The target is a response regulator from Gammaproteobacteria.

Target sequence: VLGHHISMRSWPGQGSVFSITLDRAQPMPSSLTQTVAMVNEKGSELQHLRVLCVDNEPDILVGMRDLLERWGCEVKTASDIHGSLKALEGQWIPDVILSDYRLDNGRTGLEVLQQCRLRLGDCFAGVIISADRNPDILDGIQSSGFRFMAKPIKPLKLRALLNSLS

Starting nanobody sequence: QVQLVESGGGLVQAGGSLRLSCAASGFSVSRNTMGWYRQAPGKQRELVAAINHDGDIFYADFVKGRFTISRGNAKNTVYLQMNSLSVEDTAVYYCATVVRRRGGRPSERYWGQGTQVTVSS

All structures and binding outcomes here are computed predictions, and none has been measured experimentally.

The first candidate, R109D in the binder's CDR3, is expected to reduce affinity sharply. R109 hydrogen-bonds to the backbone of target L88 and G90, bonds through its own backbone to target Q91, and rests against target I93. With aspartate, no reliable binding mode emerges, probably because a short acid cannot replace arginine's reach and hydrogen-bond donors.

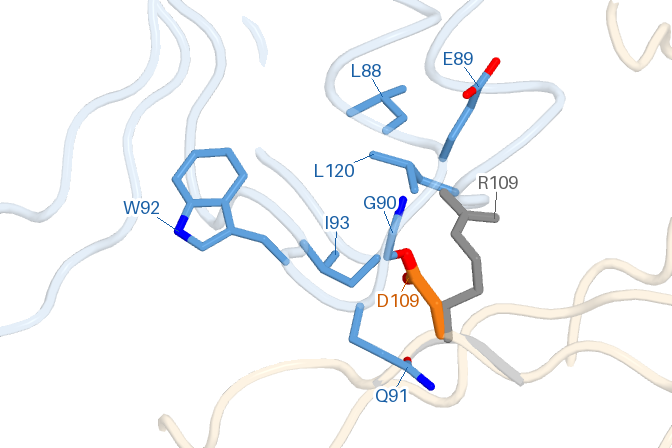
R109D overlaid on the earlier pose near target L88, G90, Q91 and I93, with the old side chain gray, the new one orange and target residues blue. Only one of the repeated predictions is pictured each time, with dashes for its possible hydrogen bonds; a bond that most other predictions lack is treated as absent in the text.

With H53Q in CDR2, predicted affinity increases. Histidine only grazes target D122, whereas glutamine lies against both G121 and D122, suggesting that its flexible side chain fits this target loop better. Although binder R100 loses its hydrogen bond to the D122 backbone, this candidate becomes the running best.

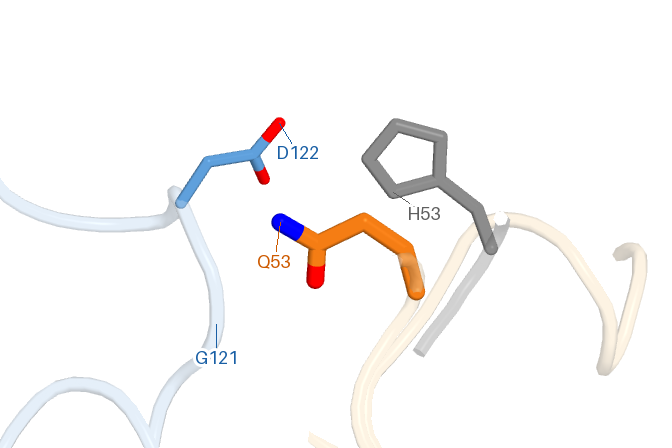
H53Q beside target G121 and D122.

S107R in CDR3 ranks far lower than the running best. Arginine keeps serine's contact with target I93 and adds a salt bridge to target D95 and hydrogen bonds involving target R50 and C123. However, binder R101 loses its own bridge to D95, and binder Q53 trades contact with target G121 for a hydrogen bond to D122. The larger residue may disturb its neighbors, though the contacts do not explain so large a drop.

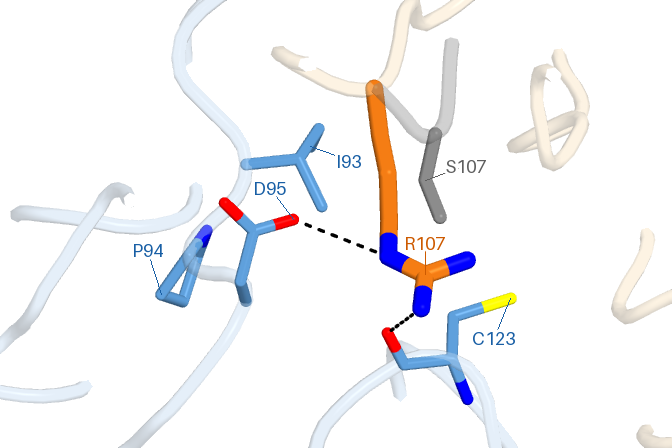
S107R with target I93, D95 and C123.

The calculation disfavors F58N in CDR2. Phenylalanine lies against target L118 and R119; asparagine still touches the former and hydrogen-bonds to the latter, but binder Q53 loses its hold on target G121 and D122. A small amide probably covers this partly nonpolar helical surface less well than a ring.

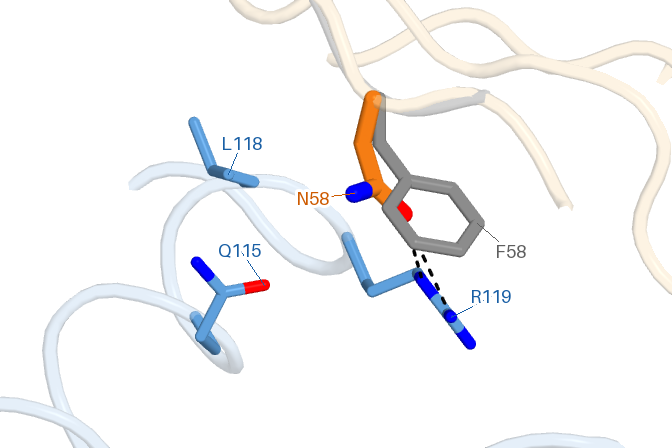
F58N near target L118 and R119, with the earlier binder overlaid on the new pose.

T33A+E108D is expected to enhance affinity, and both substitutions are carried forward. In CDR1, alanine keeps threonine's contact with target L120 but gives up its contact with target R119 and its hydrogen bond to the G121 backbone. Binder position 108 has no stable partner before or after. Elsewhere in CDR3, R100 regains its bond to target D122, and R105 meets target D95 as R101 loses its salt bridge there. Neither substitution can be credited alone.

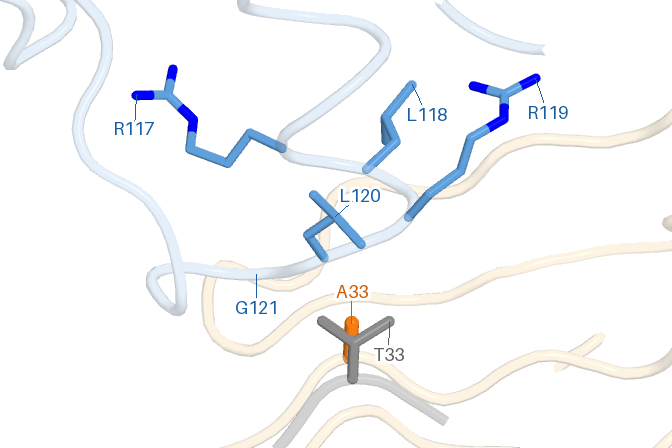
T33A beside target R119, L120 and G121.

Predicted affinity decreases steeply with R100I+R109K, and the binder can no longer be placed with confidence. Both arginines hydrogen-bond to the target backbone in the running best, R100 at D122 and R109 at L88 and G90. Isoleucine has no side-chain donor and lysine lacks arginine's broad, planar group, so either could be responsible.

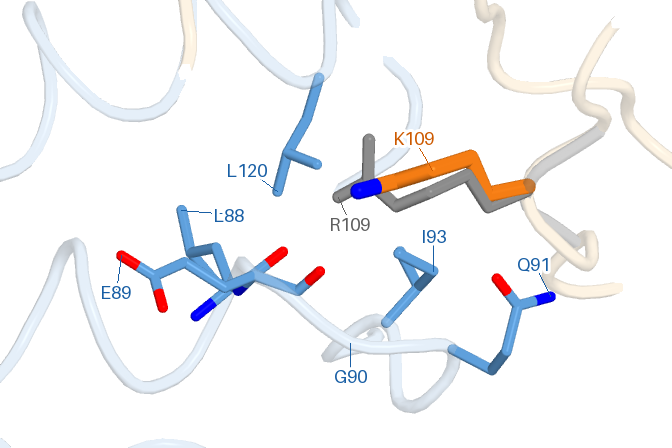
R109K overlaid on the earlier pose near target L88, G90 and I93.

F58D is expected to reduce affinity. Aspartate exchanges the ring's contact with target L118 for a salt bridge to target R119, while binder D56 meets L118 and binder Q53 leaves target D122. As with asparagine, a new polar interaction appears not to repay the loss of the aromatic surface.

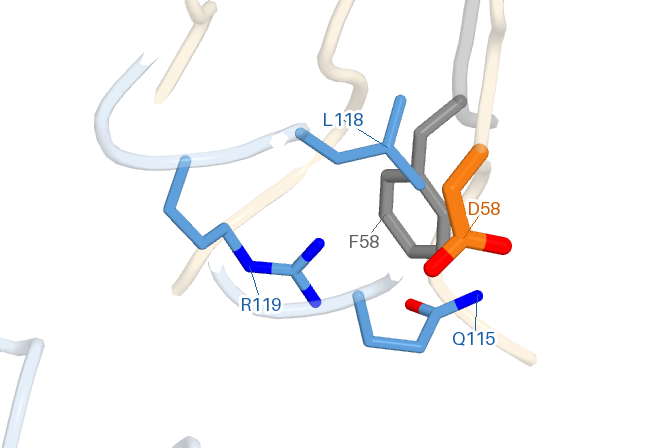
F58D with target Q115, L118 and R119.

N52I+S107W is strongly disfavored and yields no dependable model of the complex. In the running best, N52 hydrogen-bonds to the backbone of target R117, and S107 nestles against target I93 and C123. Removing the amide, crowding the serine's site or both could account for the result.

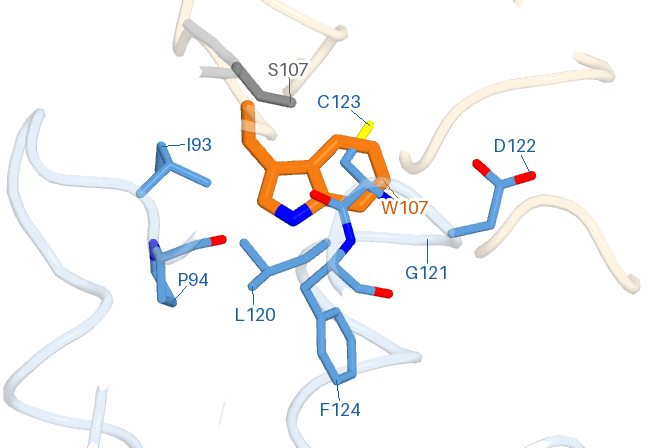
S107W overlaid on the earlier pose near target I93, L120 and C123.

The CDR3 candidate V99L+R105K ranks lower. Position 99 only brushes target C123 with either side chain, while lysine loses arginine's contacts with target L49 and D95. This points toward position 105, but the pair does not isolate it, and contacts also shift at binder Q53 and S107.

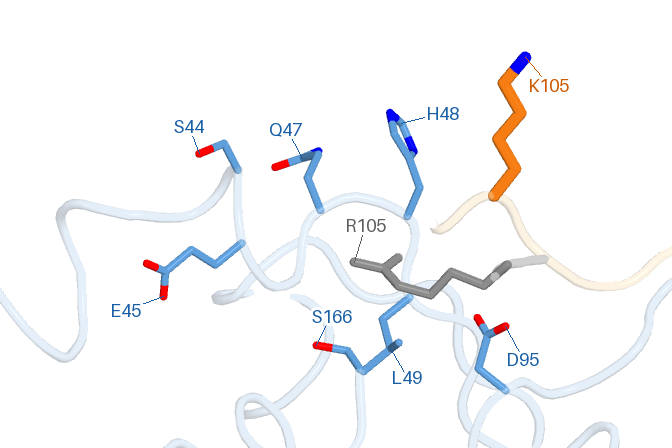
R105K near target Q47, L49 and D95.

For D56S in CDR2, predicted affinity decreases greatly. Aspartate makes only marginal contact with target L118 and serine makes no lasting contact, so the local change explains little. Elsewhere, binder A33 and Q53 lose their contacts along target L120 to D122, while binder S107 and D108 engage target R50 and binder Y37 meets target R119. D56 may therefore help set how the binder sits.

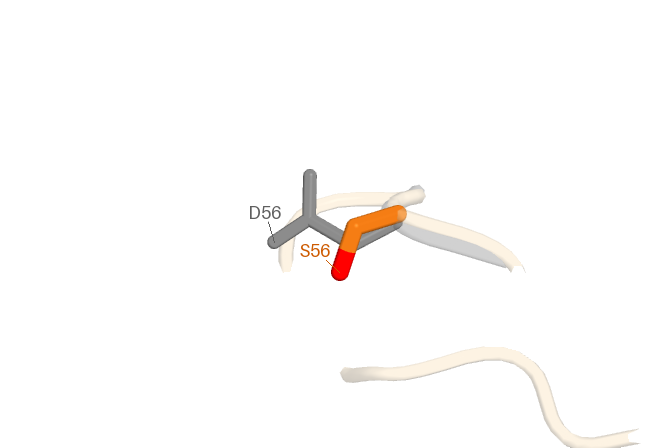
D56S, with the earlier binder overlaid on the new pose.

R100D+R109K ranks far lower, with no credible bound arrangement. The two arginines that bond to the target backbone are again replaced together. An acid at binder position 100 might also be repelled by target D122, although the similar outcome with isoleucine suggests that repulsion is not required.

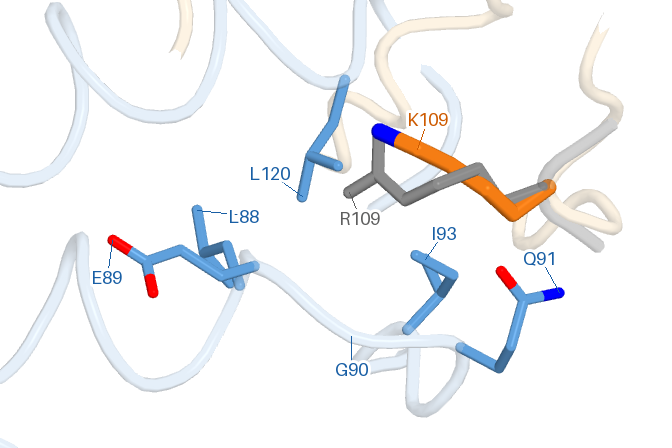
R109K superimposed on the earlier pose beside target L88, G90 and Q91.

The calculation heavily disfavors F58A+R109V and leaves the binder's placement uncertain. The pair removes both the ring that covers target L118 and the side chain that bonds to target L88 and G90. Earlier single substitutions at each position suggest that both losses could contribute.

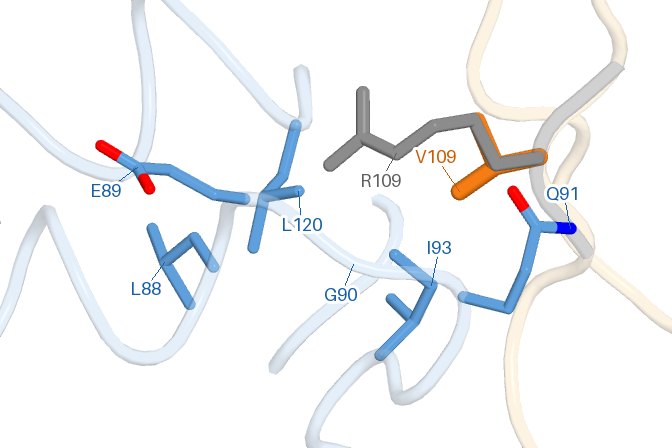
R109V overlaid on the earlier pose near target L88, G90 and I93.

N52D in CDR2 is expected to reduce affinity. The hydrogen bond to the backbone of target R117 gives way to simple contact with target L118, and binder Q53 and S107 lose touch with target D122 and I93, respectively. Aspartate is close to asparagine in size but lacks its side-chain donor, which is probably what this backbone site needs.

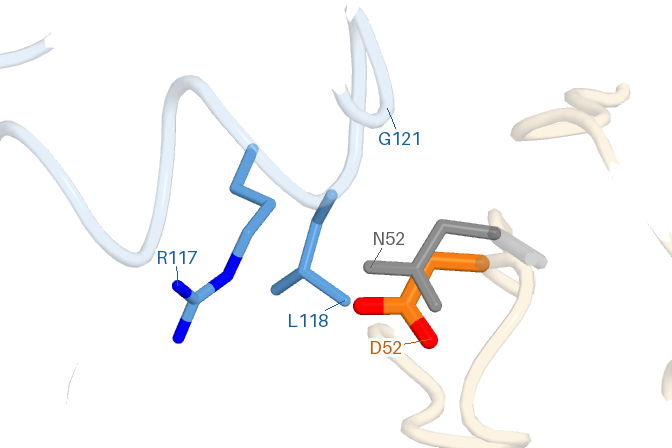
N52D with target R117, L118 and G121.

P106G in CDR3 is favored by the calculation and joins the running best. Proline rests on target R50, whereas glycine merely skims target D95, but neighboring binder R105 gains a hydrogen bond to the backbone of target Q47. A more flexible loop plausibly lets that arginine settle into a better position.

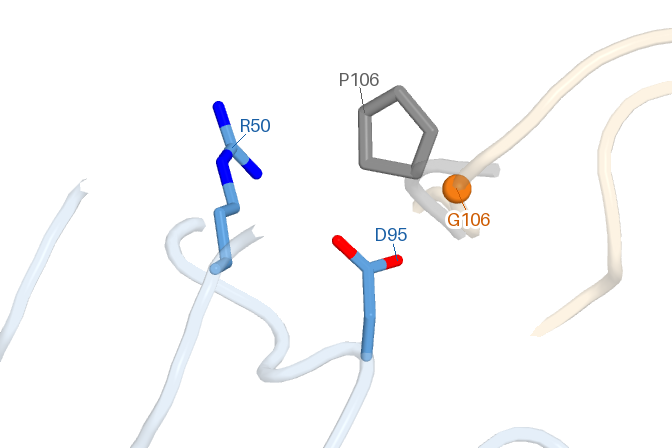
P106G near target R50 and D95.

With A50M+Q53S in CDR2, predicted affinity decreases. Alanine scarcely reaches target L118; methionine contacts target R119, but binder framework residue L47 loses its contact there. Serine keeps only a faint touch on target D122, where glutamine covers both G121 and D122. Displacement of L47 or the shorter reach at position 53 could each be the cost.

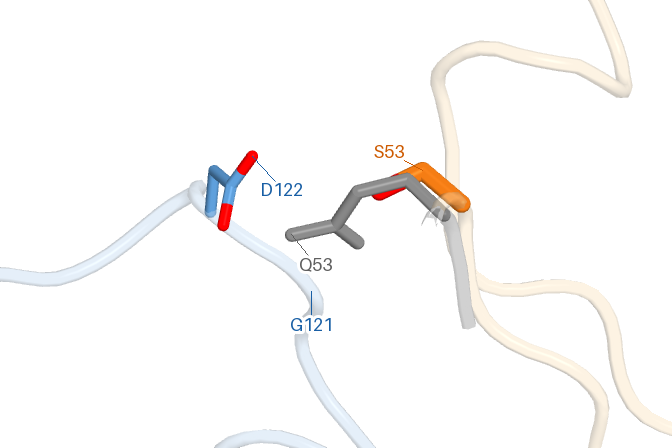
Q53S beside target G121 and D122.

S107L+R109K is expected to reduce affinity severely, and no trustworthy pose results. Leucine adds bulk where serine fits against target I93 and C123, and lysine may not reproduce arginine's bonds to target L88 and G90. Every candidate containing R109K ranks far lower, but none tests it alone.

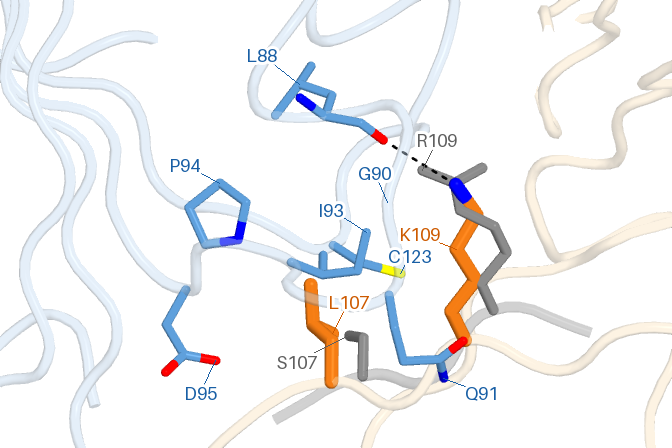
S107L+R109K with target L88, G90, I93 and C123.

The best design overall carries T33A+H53Q+P106G+E108D and ranks far higher than the starting nanobody, with a confidently predicted interface.

Final sequence: QVQLVESGGGLVQAGGSLRLSCAASGFSVSRNAMGWYRQAPGKQRELVAAINQDGDIFYADFVKGRFTISRGNAKNTVYLQMNSLSVEDTAVYYCATVVRRRGGRGSDRYWGQGTQVTVSS

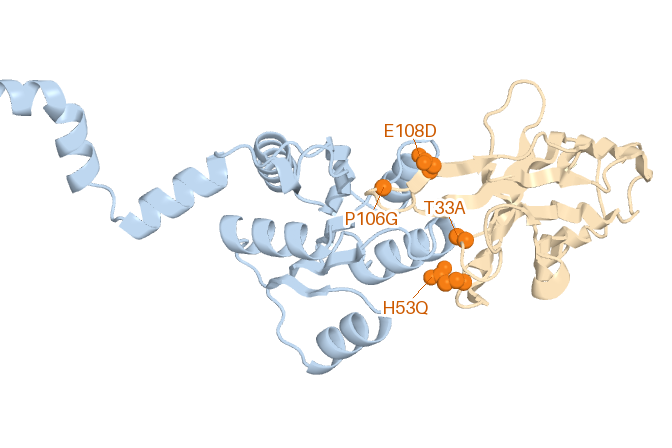
The whole final complex, with the target pale blue, the binder pale orange and side chains that differ from the start as orange spheres.

Against this target, the predictions favor a binder that offers hydrogen-bond donors to exposed backbone. CDR3 arginines supply much of this: R109 at target L88 and G90, R100 at target D122, and R105 at target E45 and Q47. The evidence is most direct for R109, the only one of them changed alone. In CDR2, the predictions favor amides, N52 at target R117 and Q53 against target G121 and D122, together with aromatic F58 on target L118 and aspartate at position 56 despite its sparse contact. Binder A33, L47 and V98 add nonpolar contact with target L120, R119 and the I93/C123 patch, respectively.

Small residues are preferred at binder positions 106 and 107. The calculation disfavors an acid at 52 or 109, a small polar residue at 58 and bulk at 107, even where the substitution creates a new salt bridge.